Q: What is the target, and where does the binder sit?

A: It is a bacterial protein containing an acyl-CoA dehydrogenase/oxidase N-terminal domain. A helical minibinder of 66 residues lies across its helices and nearby loops. All structures and binding outcomes here are computed, not measured.

Q: The target sequence is: MSNLDILLFDDQLSEEELIIKSSAKDYCQSELMPRILEANRKEVFDKSVYKEMGKLGFLGAPIKGYGCAGTNYVSYGLIAREIERVDSSYRSAFSVQTSLAMHAIYKFGSEEQKDFYLPQMAEGSLIGCFGLTESDAGSDPASMKTNAIEKTMVIF

The starting binder, our first template, is: SNQDLKLFLLDEMLILKEVMKKFGVDISEIDELLSVVENAEYVTYSHFDKEEKIIDEAIKYIFENN

Each trial edits the template, the best binder so far. What does trial 1 do?

A: It makes E12D, L16F, I59V and N66A. Binder Glu12 hydrogen-bonds to target Tyr76, Ser95 and Ser99 and pairs with Arg91, while binder Ile59 rests on target Ala104, Phe108 and Phe130. The variant is far less likely to bind, by the model. Asp12 keeps the salt bridge but trades those hydrogen bonds for target Tyr73, and Val59 loses target Phe130. Shorter reach may explain the drop.

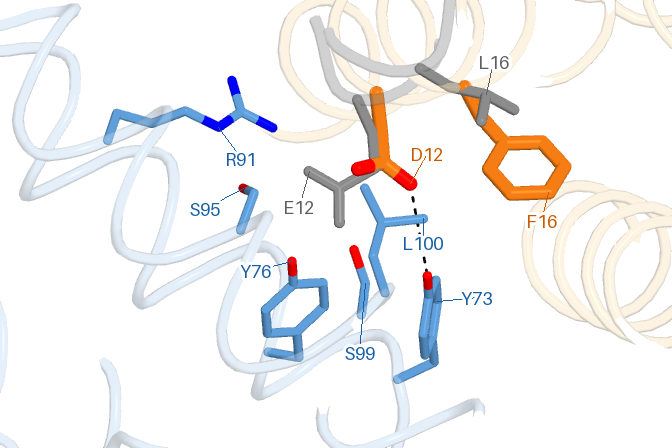
E12D and L16F near target Tyr76, Arg91 and Leu100, with old side chains gray, new ones orange and target residues blue. The close-ups each come from a single predicted structure, whose polar contacts are dashed; the text follows the consensus of the predictions, so the two can differ.

Q: Trial 2 tries D4E, L16Y, Y45F and I59W. What happens?

A: Binder Asp4 pairs with target Arg81 and Arg85, and binder Tyr45 touches target Leu8. The model makes binding far less likely and cannot place the variant reliably. Tryptophan may crowd the site of binder Ile59, though any of the edits could be responsible.

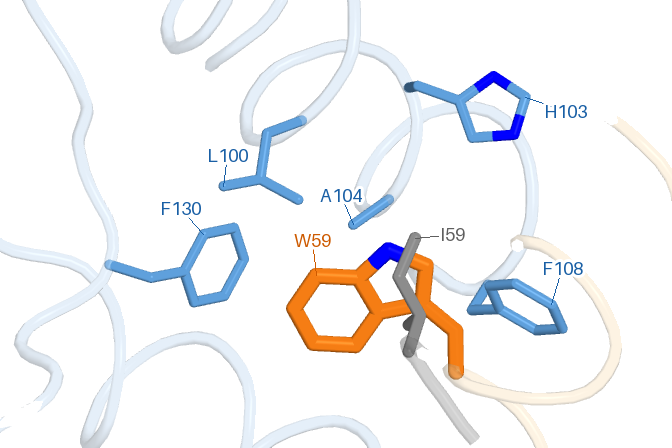
I59W beside target Ala104, Phe108 and Phe130.

Q: What about F8M alone, in trial 3?

A: Binder Phe8 nestles among target Tyr73, Tyr76, Gly77, Ala80, Arg81 and Arg91. With methionine, predicted binding is far less likely. The backbone hydrogen bond to target Arg91 survives, but packing shrinks to Gly77 and Arg81. A thin, flexible chain probably fills this pocket less well than a ring.

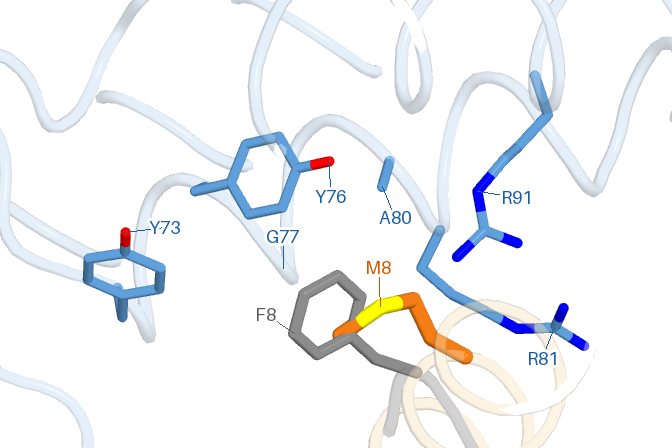
F8M among target Tyr76, Gly77, Ala80 and Arg81.

Q: And I15N, D56Q and F63W in trial 4?

A: Binder Ile15 touches target Ser92, binder Asp56 bonds to target His103 and Lys107, and binder Phe63 lies against target Ala104, Phe108 and Ala148. This combination is far less likely to bind, by the model, and its position is uncertain. Neutral glutamine cannot keep the salt bridge, which may contribute.

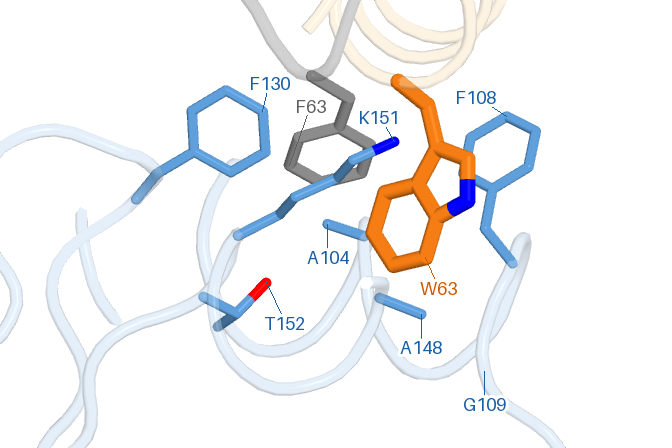
F63W near target Ala104, Phe108 and Ala148.

Q: How does trial 5 fare, with F8L, L16E, V43I and I62V?

A: Of these binder residues, only Phe8 makes substantial contact. The modelled chance of binding falls steeply, and no dependable pose emerges. Losing the ring is a plausible cause, given F8M.

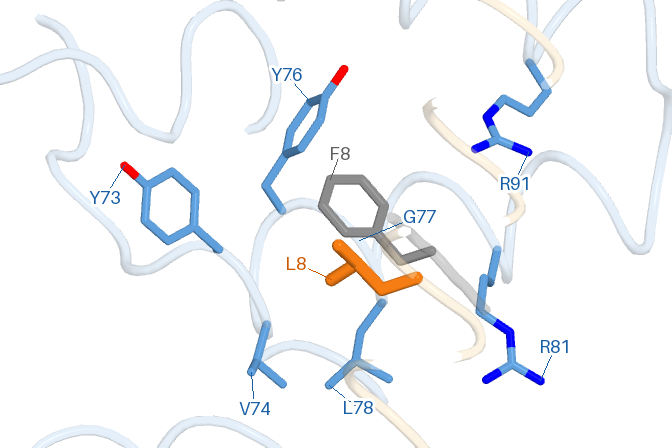
F8L near target Tyr76, Gly77 and Arg81.

Q: Trial 6 brings I15F, Y45A and I59L. What follows?

A: The old residues touch target Ser92, Leu8 and the Phe108 patch, respectively. By the model, the result is much less likely to bind. Leu59 keeps isoleucine's partners and Phe15 reaches target Val96 and Leu100, but binder Glu12 loses target Arg91 and Ser95. The new ring may displace this polar neighbor.

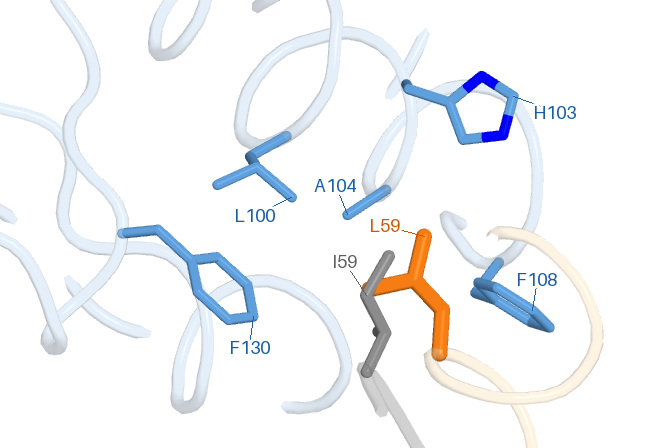
I59L against target Ala104, Phe108 and Phe130.

Q: What does D56E do in trial 7?

A: Binder Asp56 has a hydrogen bond to target His103 and a salt bridge to Lys107. Lengthening it leaves the design far less likely to bind, by the model. Glu56 keeps the salt bridge and leans on both residues, but the hydrogen bond disappears. Geometry seems to matter as well as charge.

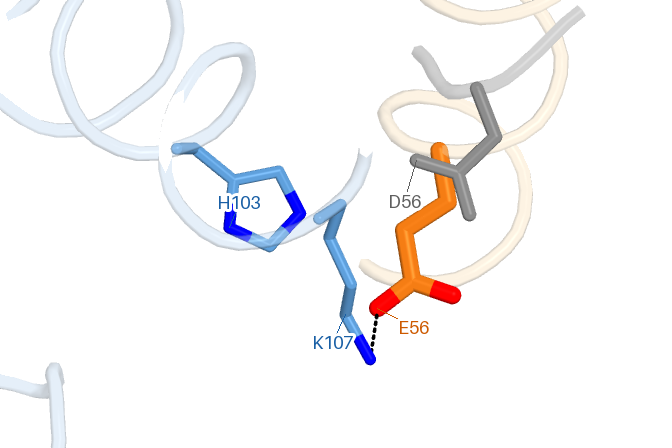
D56E beside target His103 and Lys107.

Q: And trial 8, with N2T, E12Q, I15H and K60I?

A: These alter binder Glu12's polar network, Ile15's contact with target Ser92 and binder Lys60's with target Phe108. Binding becomes far less likely in the prediction, with no trustworthy placement. Removing the charge opposite target Arg91 is one possible reason.

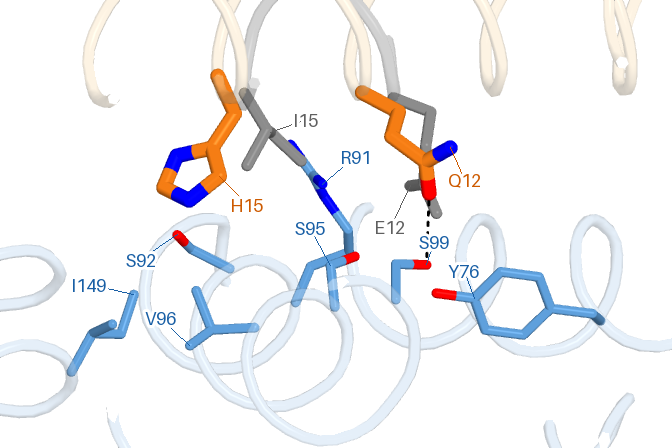
E12Q and I15H near target Tyr76, Arg91, Ser92 and Ser95.

Q: Trial 9 combines F8L, E52D, K60M and F63W. How does it go?

A: Binder Glu52 meets target His103 and Lys107, and binder Lys60 and Phe63 share target Phe108. The model rates binding much less likely and leaves the arrangement unresolved. Binder Phe8's ring is gone again, but the edits cannot be separated.

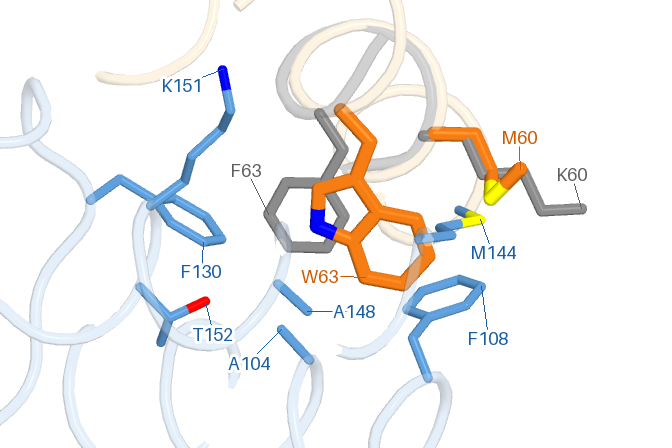
F63W and K60M near target Phe108 and Ala148, with the variant laid onto the template's pose.

Q: What of L7A, F8R and V19G in trial 10?

A: Binder Leu7 and Phe8 both press on target Arg81, and binder Val19 on target Leu100 and Phe130. The variant is far less likely to bind, by the model, and lacks a reliable pose. The edits strip hydrophobic surface and probably put a positive charge near the target's arginines.

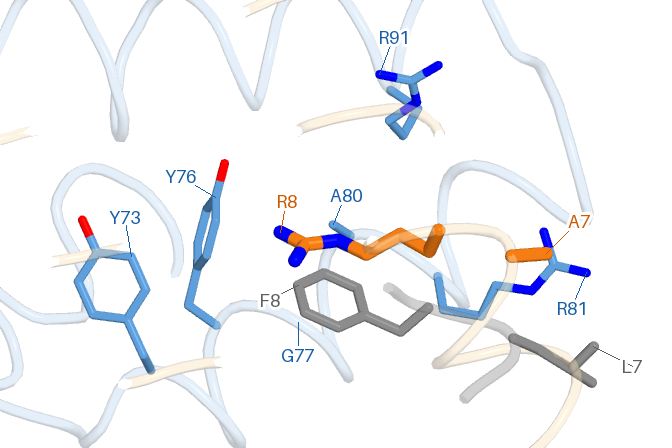
F8R and L7A near target Tyr76, Arg81 and Arg91.

Q: Trial 11 has D11G, V19L, F48M and F63L. What happens?

A: Binder Asp11 pairs with target Arg91 but sits near the like-charged Glu84, and binder Phe48 touches target Tyr73. This design is more likely to bind, by the model, and becomes the template. Leu19 and Met48 keep their predecessors' partners, Leu63 shifts to target Phe156, and binder Val43 gains a backbone hydrogen bond with target Leu7. Gly11 gives up the salt bridge, yet relief from repulsion may help. No edit can be credited alone.

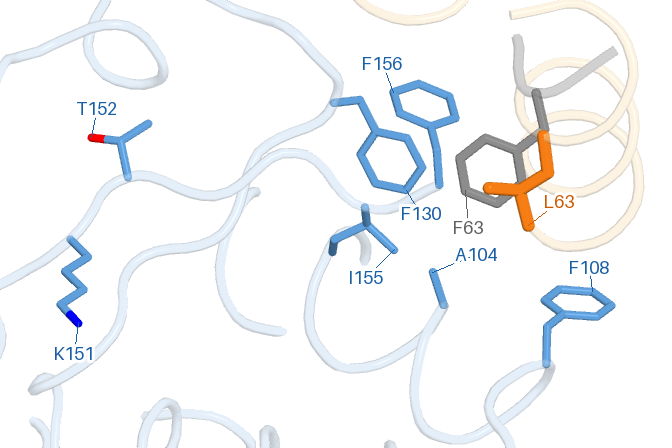
F63L near target Phe108, Thr152 and Phe156.

Q: And L16R, S46N and N66D in trial 12?

A: Binder Leu16 grazes target Leu100, binder Ser46 hydrogen-bonds to target Asp5, and binder Asn66 has no steady partner. The design is about as likely to bind as before, by the model, so the template stays. Arg16 gains a hydrogen bond to target Ser99's backbone, while Asn46 keeps only the backbone bond to target Asp5. Gains and losses may cancel.

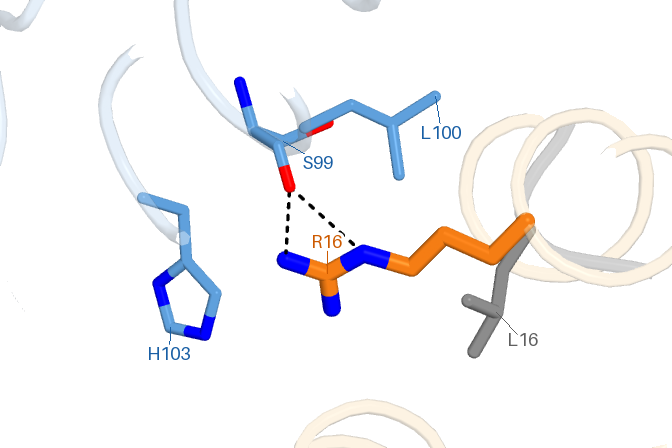
L16R beside target Ser99 and Leu100.

Q: How about F8I in trial 13?

A: Binder Phe8 still fills the pocket by target Tyr76 and Gly77. Isoleucine makes predicted binding far less likely. It touches just target Ala80 and Arg81, and the backbone bond to Arg91 goes. Like methionine, it apparently cannot cover what the flat ring does.

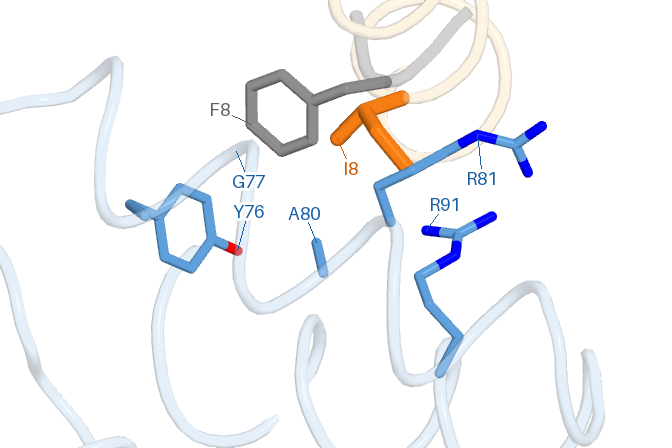
F8I among target Tyr76, Ala80, Arg81 and Arg91.

Q: Trial 14 makes L5W, L7F, Y45F and E52D. What results?

A: Binder Leu5 sits against target Leu7, Leu8, Val74 and Gly77, and binder Tyr45 runs along the target's N-terminal loop. The model finds this variant much less likely to bind, with no settled position. Larger rings at binder positions 5 and 7 may not fit.

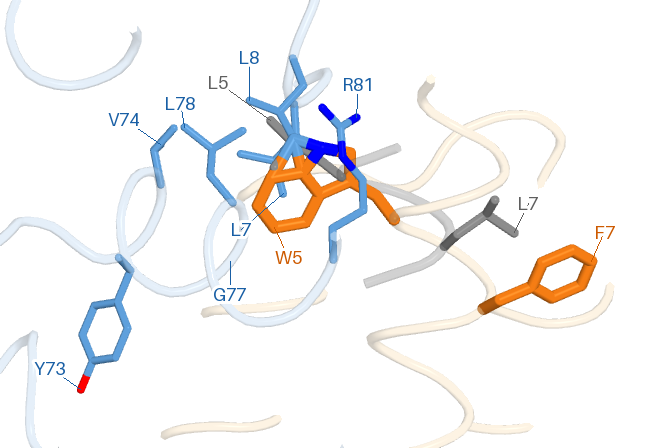
L5W and L7F near target Leu8, Val74 and Arg81.

Q: What does I55Q do in trial 15?

A: Binder Ile55 only brushes target Ser99, Leu100 and His103. With glutamine the design is more likely to bind, by the model, and the edit is carried forward. Gln55 rests on target Leu100 and hydrogen-bonds to Ser99's backbone. Its amide probably satisfies a polar group that isoleucine cannot.

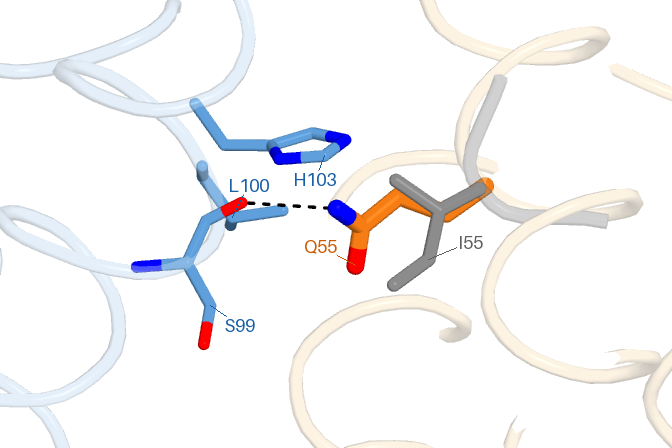
I55Q beside target Ser99, Leu100 and His103.

Q: And K22Q, Y42G and E51Y in trial 16?

A: Binder Lys22 hydrogen-bonds to target Leu132's backbone, binder Tyr42 touches target Ile6, and binder Glu51 has no steady contact. The model makes binding more likely, so these edits join the template. The new residues hardly touch the target, so their own contacts do not explain it. Elsewhere, binder Val43 gains a backbone bond with target Leu8, perhaps because glycine frees the binder's loop.

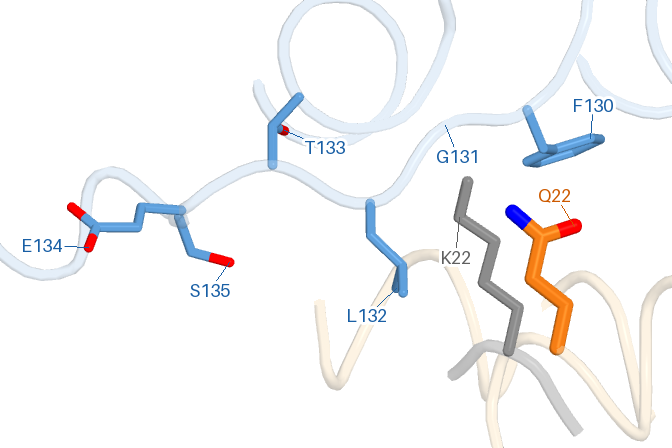
K22Q near target Phe130, Gly131 and Leu132.

Q: Which design is best overall?

A: The one from trial 16, carrying D11G, V19L, K22Q, Y42G, F48M, E51Y, I55Q and F63L. By the model, it is far more likely to bind than the start, and its interface is confidently predicted.

Its sequence is: SNQDLKLFLLGEMLILKELMKQFGVDISEIDELLSVVENAEGVTYSHMDKYEKIQDEAIKYILENN

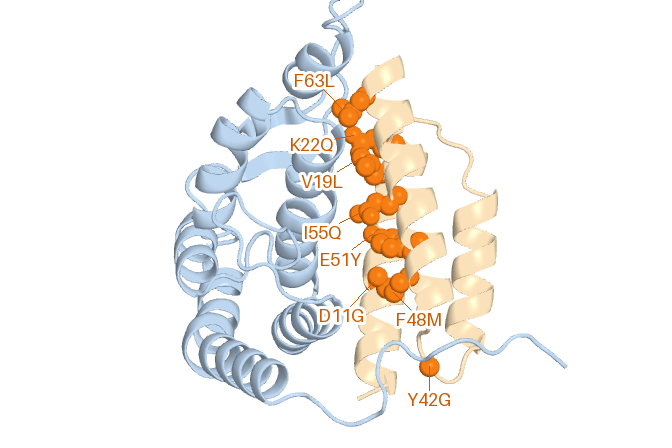
The final complex, with the target pale blue, the binder pale orange and side chains that differ from the start as orange spheres.

Q: What does this target want from a binder?

A: The predictions favor phenylalanine at binder position 8, in the pocket by target Tyr76 and Arg81. They favor a short acid at 56 for target His103 and Lys107, and glutamine at 55 for target Ser99's backbone. Each of these is supported by a single-edit trial.

Less directly, they favor glutamate at binder position 12, facing target Arg91, and medium hydrophobic side chains at 19, 59 and 63, against target Leu100, Phe108 and Phe130. Binder residues 43 to 45 pair their backbone with the target's N-terminal loop. The predictions argue against losing the ring at 8 or lengthening the acid at 56 and, more tentatively, against altering Glu12 or placing tryptophan at 5, 59 or 63.